The target was a DUF1963 domain-containing protein from Pseudomonadota.

Target sequence: MTKIFDIFKNKSDTPPELWSEVEPLVAPYKKETWVPATTKGSTSYLASKFSGIPALLKGEEWPCCGSCKKPMQLFVQLNSNNLPDSVKGIFGDGLLQAFYCTNSEDECDEICESYFPFSKATSARLISLDESELVEHTGNLVEETFPEKQITDWEAQDDYPNWEELEDLGVKLTEEHVSVMREMGFPREKDKLLGWPNWIQGVEYPSCPECNKAMKLVFQIDSEDNLPFMFGDAGCAHITQCEEHKEQLTIAWACG

Starting nanobody, numbered sequentially rather than by an antibody scheme: EVQLVESGGGLVQAGGSLRLSCAASGFTFRNYIFYWYRQAPGKEREWVAAIYRSGRTKYADSVKGRFTISRDNSKNTVYLQMNSLKPEDTAVYYCNVKPRGLGPGGIEYWGQGTQVTVSS

This is the structural model for those sequences.
């Protein structure tokens, strides 16, 4: 009863003429995405970074998993002052943080619904960038931490949505044109700011708990890019935010 | 072992209703998008409906308004309620899951199918 997709290994350049047929069809949906450039460690607790010690609010305890009660690992911290100039303010003003329970010893290791938005095994938030209200914690409470990587620069790239999202937007591509989009690498894989989500199973934007509107992509975390972490079977995570309620954020993921 | 088992097919008069079930096992049901497809004699298999992990649904134009896909995560079962059936709905109906539905390198699973016959 099992079928296996043939895996096309061909990642060669597409012919310019074939892309010239597809590009006009998808051009209205072109977005910029930004790929983080990283270095080991960080120069500030307020830095945009993967892993490491989060900036915390005064008097706050380290964010813990709602299931196992152990400290959650900081996956990403984005400082709004370190964004590309053209998209400053995109998620509001402050530190955007995503925490993920990486505890392998308890029930979280066996059954974790962290793939759903607003899971108690994850947390995504925006906190004020008022240094008088922030504290640099003296150590990492998470036992198995990933190497800290500071984001030092952003590289802009063009991005386009996948075929299912294009159909939702009123654009139907032929199978040949879908293949061209894949060969060109759209939507972009890997860690990125903004752009179009690289959906694994299908298009799934979370709903805002306050207004029920679809939440928008802010940041994509891919398996084993800047974090040596795999979301299930080579999955991809998306941090999304309500456009009208900037305090409503979540991280969710899908895998194969 | 991943299994998808369809049931609920049969013979029905035009204008009638049927409810198909797909029992799934061998994987974390709640974490997947499920599909119904159908294949009429001499035709290629065609998509009918999808239900996403959130419960959001999508339908082919030919069945929109007449068919309803649903899921019960507590029973690991997907349903297809088919109302106002027409002779052109006659087909074998398949339940399907595609772990990497939007990307290469995924695995897809199919049930054995259940026959639906709509007589005029």
């Amino acid at each position: 009863m099992t079928k296996i997709f043939d895996i096309f290994k061909n990642k060669s350049d597409t012919p310019p003429e074939l892309w010239s047929e597809v590009e006009p069809l998808v051009a209205p949906y072109k977005k910029e995405t930004w790929v983080p450039a990283t270095t080991k460690g960080s120069t500030s607790y307020l830095a945009s970074k993967f892993s490491g010690i989060p900036a915390l609010l005064k008097g706050e305890e380290w964010p813990c998993c709602g299931s196992c009660k152990k400290p959650m690992q900081l996956f990403v911290q984005l400082n709004s002052n370190n964004l590309p100039d053209s998209v400053k303010g995109i998620f509001g003003d402050g530190l955007l943080q995503a925490f993920y329970c990486t505890n392998s010893e308890d029930e979280c290791d066996e059954i974790c619904e962290s793939y759903f938005p607003f899971s108690k095994a994850t947390s995504a938030r925006l906190i004020s960038l008022d240094e008088s209200e922030l504290v640099e914690h003296t150590g990492n409470l998470v036992e198995e931490t990933f190497p800290e990587k500071q984001i030092t620069d952003w590289e802009a790239q063009d991005d386009y949505p996948n075929w299912e999202e294009l159909e939702d937007l009123g654009v139907k591509l032929t199978e040949e044109h879908v293949s061209v989009m894949r060969e060109m690498g759209f939507p972009r894989e890997k860690d990125k700011l903004l752009g179009w989500p690289n959906w694994i199973q299908g298009v799934e934007y979370p709903s805002c708990p306050e207004c029920n509107k679809a939440m928008k992509l802010v940041f994509q975390i891919d398996s084993e890019d800047n974090l040596p972490f795999m979301f299930g079977d080579a999955g991809c995570a998306h941090i999304t935010q309500c456009e009208e309620h900037k305090e409503q954020l979540t991280i969710a993921w899908a895998c194969g | 072992e991943v299994q998808l088992v369809e049931s609920g097919g049969g013979l029905v008069q035009a204008g009638g209703s049927l409810r198909l079930s797909c029992a799934a096992s061998g994987f974390t049901f709640r974490n997947y998008i499920f599909y119904w497809y159908r294949q009429a004699p001499g035709k290629e298999r065609e998509w009918v409906a999808a239900i996403y992990r959130s419960g959001r649904t999508k339908y082919a134009d030919s069945v929109k308004g007449r068919f309803t896909i649903s899921r019960d995560n507590s029973k690991n079962t997907v349903y297809l309620q088919m109302n106002s059936l027409k002779p052109e709905d006659t087909a074998v109906y398949y339940c399907n899951v595609k772990p990497r539905g939007l990307g290469p390198g995924g695995i897809e699973y199919w049930g054995q199918g259940t026959q639906v016959t709509v007589s005029s």

All structures and effects on binding described here were predicted by a computer model, not measured.

## Variant 1: position 52

The first swap was tyrosine 52 to tryptophan, in the nanobody's CDR2. Tyr52 had hydrogen-bonded to the target's Glu164 and rested against that residue, Gly202 and Glu204.

By the model, the variant was far less likely to bind, and the starting design remained the current lead. No reliable pose emerged. Tryptophan is bulkier and lacks the hydroxyl, so it may have suited neither the space nor the bond to Glu164.

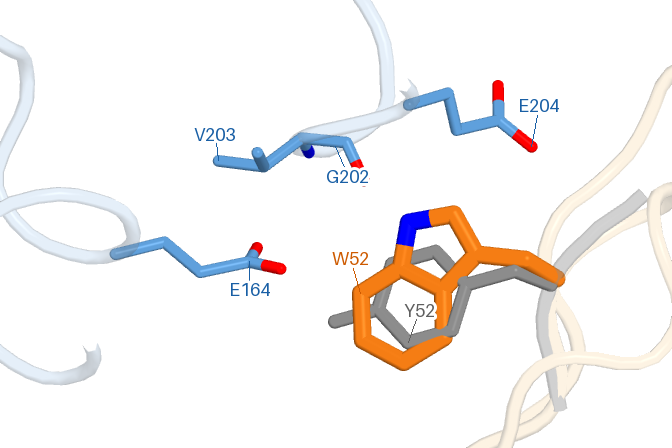
Tyrosine 52 to tryptophan, overlaid on the earlier pose near Glu164, Gly202 and Glu204, with the old side chain gray, the new one orange and target residues blue. Dashes in these pictures mark polar contacts in a single prediction; the text goes by what most predictions agree on, which may be fewer bonds.

## Variant 2: position 32

In CDR1, tyrosine 32 was changed to aspartate. The ring had lain against the target's Gln201.

Predicted binding became far less likely, and the swap was dropped. The model could not place this variant with confidence. Aspartate probably offered too little surface to replace the ring, and its charge may have been unwelcome at an already acidic site.

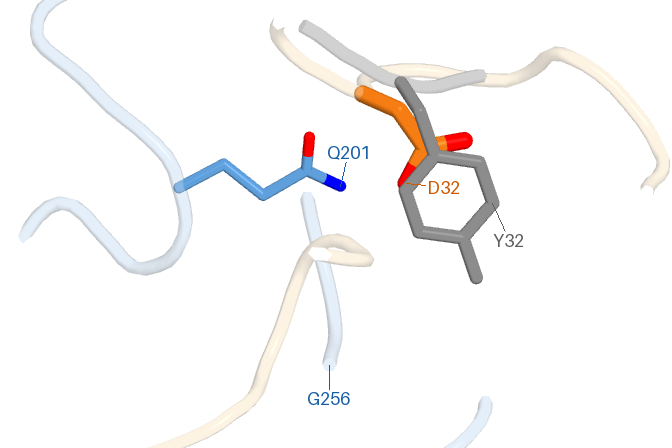
Tyrosine 32 to aspartate, overlaid on the earlier pose beside the target's Gln201 and Gly256.

## Variant 3: position 107

Isoleucine 107 to leucine altered a CDR3 residue that had no consistent contact with the target.

The model judged the variant less likely to bind, so Ile107 stayed. The pose was uncertain, and the contacts did not explain the loss.

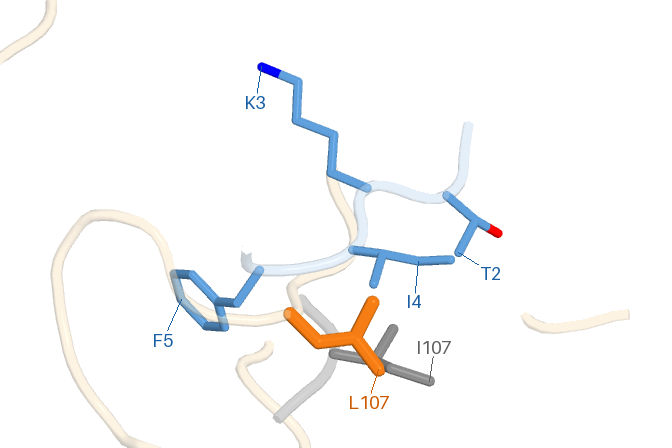
Isoleucine 107 to leucine, overlaid on the earlier pose with the target's Thr2, Lys3, Ile4 and Phe5.

## Variant 4: position 54

Next came serine 54 to methionine, in CDR2. The serine had only grazed the target's Glu204.

This variant was more likely to bind, by the model, and became the current lead. Met54 packed against the target's Pro117, Glu204 and Pro206, and its backbone hydrogen-bonded to Glu204. The long nonpolar side chain seemed to cover a proline-lined patch beyond serine's reach.

Elsewhere, the binder's Arg56 gained a salt bridge to Asp168 and its Leu102 a backbone hydrogen bond to Trp163. Some packing by the binder's Ile33 and Leu102 was lost.

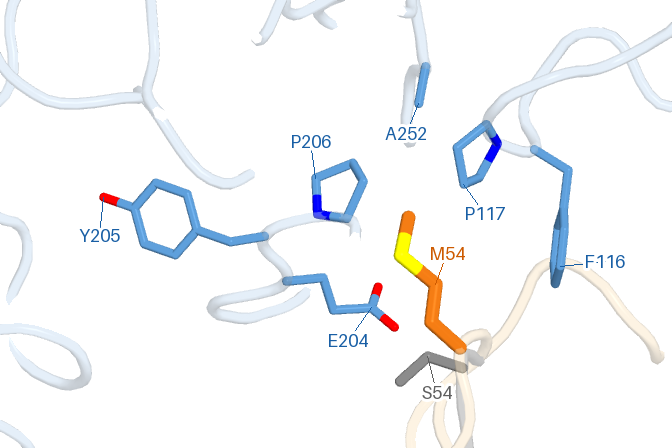
Serine 54 to methionine, with the target's Phe116, Pro117, Glu204 and Pro206.

## Variant 5: position 102

Leucine 102 to glycine removed a CDR3 side chain. In the current lead, Leu102 had leaned on the target's Trp163 and hydrogen-bonded to it through the backbone.

The modelled likelihood of binding was about the same, and the swap was not kept. Gly102 made no lasting target contact, while the binder's Ile33 regained its packing on Gly202. The leucine had apparently contributed little overall.

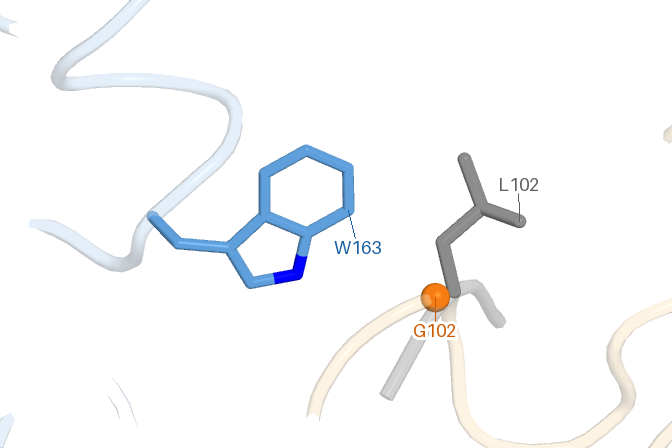
Leucine 102 to glycine, beside the target's Trp163.

## Variant 6: positions 54 and 102

This variant combined methionine 54 to phenylalanine with leucine 102 to valine. Met54 had touched the target's Pro117, Glu204 and Pro206, and Leu102 had touched Trp163.

The pair made binding more likely in the model, and both swaps entered the current lead. Phe54 kept methionine's packing partners and added the target's Phe116, though the backbone bond to Glu204 disappeared. Val102 contacted Trp163 as leucine had, and the binder's Ile33 again packed on Glu204.

An aromatic ring plausibly suits a patch of phenylalanine and prolines, but this comparison could not divide the credit between the swaps.

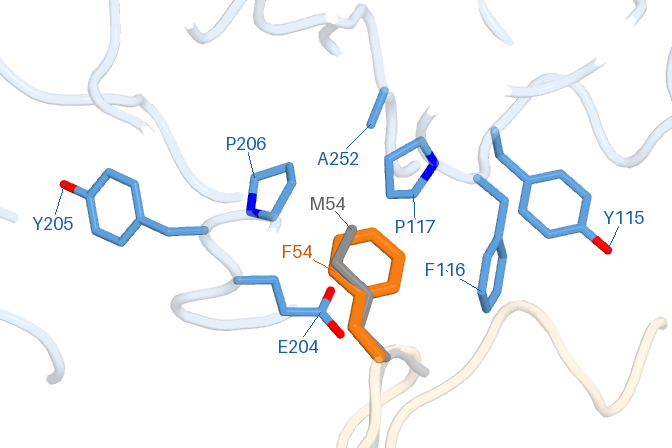
Methionine 54 to phenylalanine, with the target's Phe116, Pro117, Glu204 and Pro206.

## Variant 7: position 54

Phenylalanine 54 to serine restored the starting residue while leaving Val102 in place. The ring had covered the target's Phe116, Pro117, Glu204 and Pro206.

The model rated this variant far less likely to bind, and Phe54 was retained. Ser54 merely brushed Glu204. The binder's Arg56 also lost its salt bridges to Glu164 and Asp168, and its Tyr52 came off Gly202. The ring therefore seemed both to supply packing and to help seat the rest of CDR2.

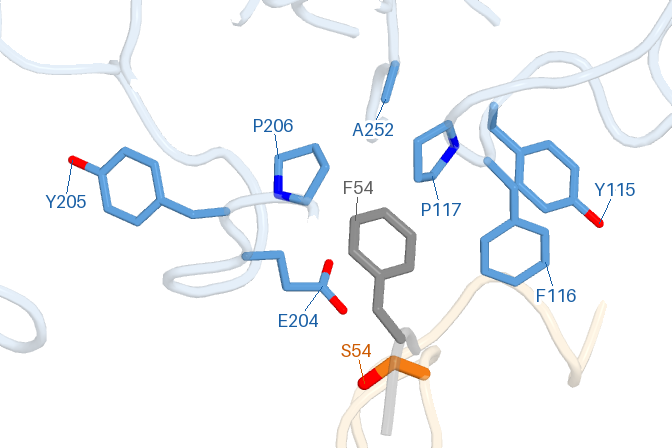
Phenylalanine 54 to serine, with the target's Phe116, Pro117, Glu204 and Pro206.

## Variant 8: position 54

Phenylalanine 54 to leucine put an aliphatic side chain where the ring had met the same target patch.

Binding was predicted to be less likely, leaving the current lead unchanged. Leu54 packed on the target's Phe116, Pro117 and Glu204 and made a backbone hydrogen bond to Glu204, but it missed Pro206. The binder's Ile33 lost contact with Glu204, and its Arg100 lost a hydrogen bond to the Asp233 backbone. Nonpolar character apparently helped most when the side chain could span the patch.

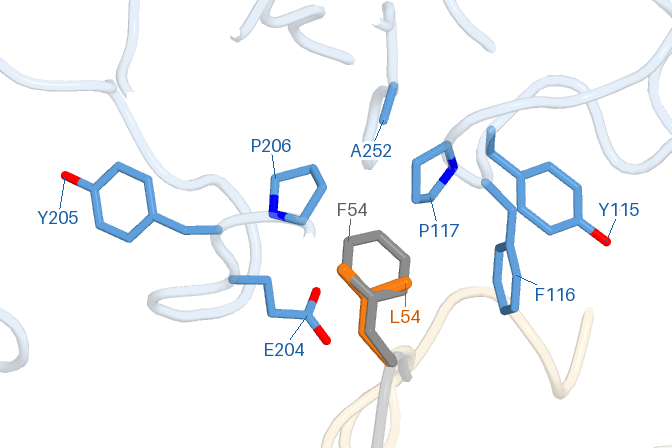
Phenylalanine 54 to leucine, with the target's Phe116, Pro117, Glu204 and Pro206.

## Variant 9: position 53

Arginine 53 to methionine changed the neighboring CDR2 residue. Arg53 had formed a salt bridge and a backbone hydrogen bond with the target's Glu204. It had also bonded to the Trp253 backbone and packed against Phe116, Glu204 and Ala254.

With methionine, the nanobody was far less likely to bind, by the model, and the swap was discarded. No dependable pose was found. Methionine can mimic arginine's nonpolar stem but not its charged, hydrogen-donating tip, which was probably what this site needed.

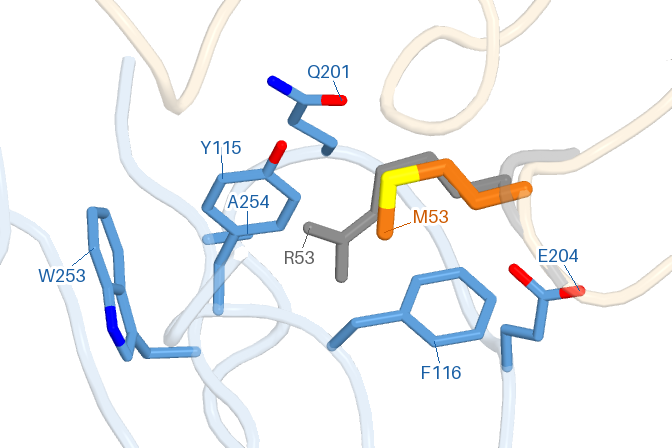
Arginine 53 to methionine, overlaid on the earlier pose among the target's Phe116, Glu204, Trp253 and Ala254.

## Variant 10: position 101

In CDR3, glycine 101 was changed to asparagine. Gly101 had made a backbone-to-backbone hydrogen bond with the target's Ile200.

The model found this variant more likely to bind, making it the current lead. Asn101 preserved the Ile200 bond, packed on the target's Trp163 and Gln201, and made a backbone hydrogen bond to Trp163. Its side chain also bonded to the Gln201 backbone. The small amide seemed to add polar contacts without disturbing the existing backbone pairing.

The binder's Val102 meanwhile shifted from Trp163 to Arg182, and its Lys58 lost the salt bridge to Glu164.

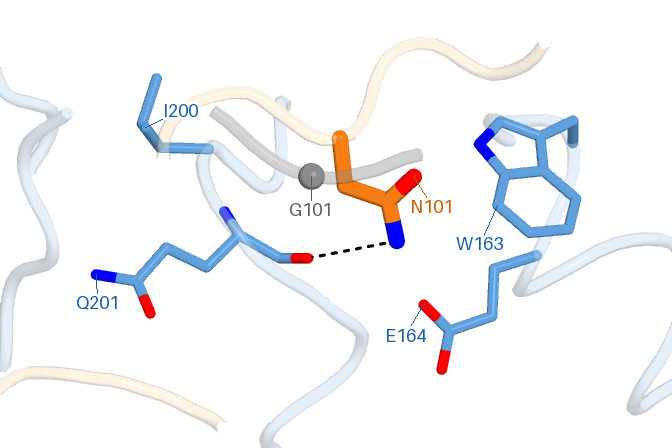
Glycine 101 to asparagine, with the target's Trp163, Glu164, Ile200 and Gln201.

## Variant 11: position 58

Lysine 58 to histidine replaced a CDR2 residue that had formed a salt bridge with the target's Asp168.

The variant came out far less likely to bind in the model, so Lys58 stayed. His58 held no steady contact with the target. The binder's Arg56 also lost Asp168, while its Ile33 and Phe54 lost some packing. Histidine is shorter and mostly neutral, which probably made it a poor partner for this acidic helix.

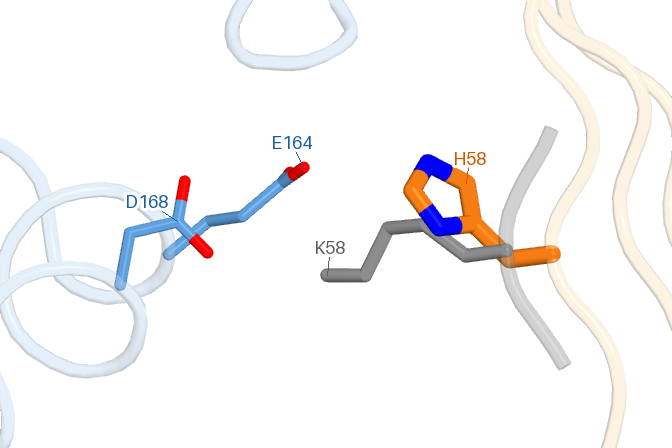
Lysine 58 to histidine, near the target's Glu164 and Asp168.

## Variant 12: position 102

The next swap was valine 102 to serine. In the current lead, Val102 had rested on the target's Arg182 and hydrogen-bonded to it through the backbone.

By the model, binding became more likely, and this variant took over as the current lead. Ser102 only skimmed the target's Trp163, Val178, Arg182 and Ile200, so the contacts did not account for the gain. Together with the earlier glycine result, this suggested that the position did not need nonpolar bulk.

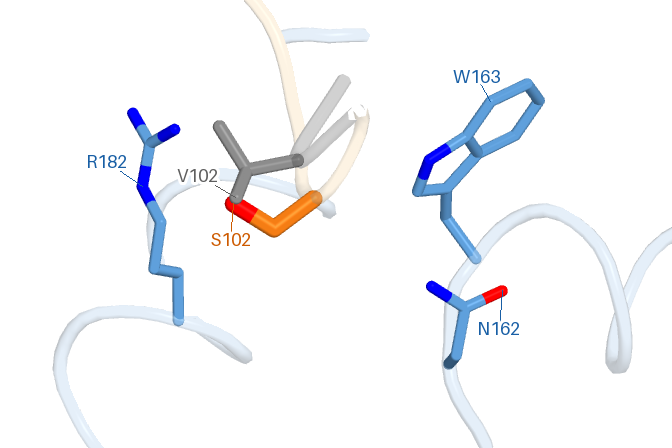
Valine 102 to serine, with the target's Asn162, Trp163 and Arg182.

## Variant 13: position 33

Isoleucine 33 to threonine made a CDR1 residue smaller and more polar. Ile33 had packed along the target's Gln201, Gly202 and Glu204, with a backbone hydrogen bond to Gln201.

The model made this variant far less likely to bind, and it was set aside. Thr33 kept the backbone bond and added a side-chain bond to the Gln201 backbone, but the packing vanished. The binder's Pro99 and Asn101 gained hydrogen bonds, while its Asn31 lost a bond to Gln201 and its Arg56 a salt bridge to Glu164. The new polar contacts apparently could not replace a close nonpolar fit.

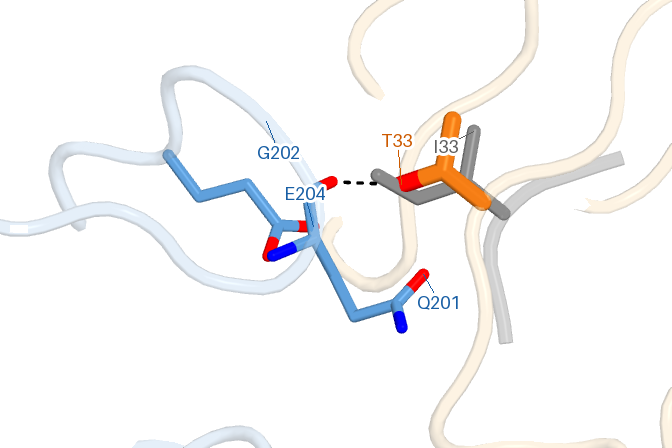
Isoleucine 33 to threonine, with the target's Gln201, Gly202 and Glu204.

## Variant 14: position 54

Phenylalanine 54 to glutamate introduced a negative charge. The ring had been touching the target's Phe116, Pro117, Glu204, Pro206 and Ala252.

The variant was predicted to be less likely to bind, and Phe54 was kept. Glu54 gave up that packing and sat close to the target's like-charged Glu204. The binder's Tyr52, Arg53 and Arg56 also lost contacts with Glu164 or Glu204. Repulsion and the uncovered patch probably both contributed.

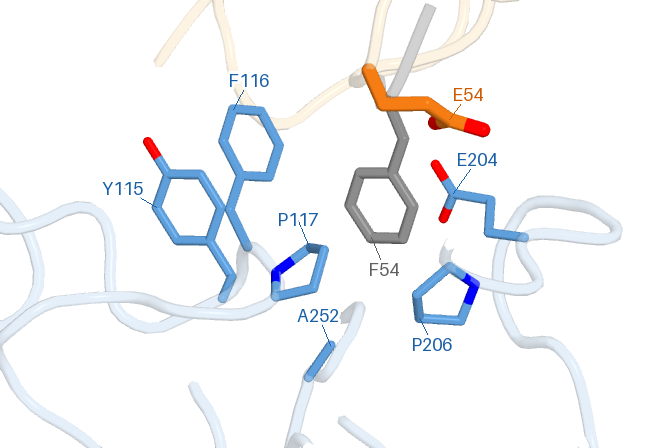
Phenylalanine 54 to glutamate, with the target's Phe116, Pro117, Glu204, Pro206 and Ala252.

## The final design

Variant 12 was the best overall, differing from the start by serine 54 to phenylalanine, glycine 101 to asparagine and leucine 102 to serine. By the model, it was far more likely to bind than the starting nanobody, and its interface was confidently predicted.

Final sequence: EVQLVESGGGLVQAGGSLRLSCAASGFTFRNYIFYWYRQAPGKEREWVAAIYRFGRTKYADSVKGRFTISRDNSKNTVYLQMNSLKPEDTAVYYCNVKPRNSGPGGIEYWGQGTQVTVSS

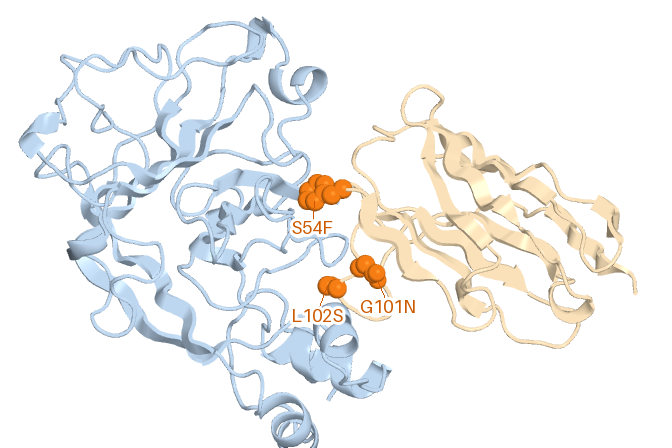
The whole final complex, with the target pale blue, the binder pale orange and side chains that differed from the start shown as orange spheres.

## What the predictions favored

The interface centered on the target's loop from Ile200 to Glu204. Against it, the predictions favored the binder's aromatic Tyr32, nonpolar Ile33 and hydrogen-bonding Tyr52, along with Asn101, which bonded to the loop's backbone and reached Trp163.

The acidic surface called for long, positive side chains on the binder: Arg53 for Glu204, and Lys58 for Glu164 and Asp168. The binder's Arg30 and Arg56 also formed salt bridges, but were never varied. At binder position 54, a broad nonpolar ring best covered the target's Phe116, Pro117 and Pro206, while a small serine was preferred to valine at 102.

The predictions argued against acidic residues at binder positions 32 and 54, small polar ones at 33 and 54, tryptophan at 52, and loss of charge at 53 or 58. Even leucine at 107 was disfavored, so a residue without steady target contact was not necessarily free to change.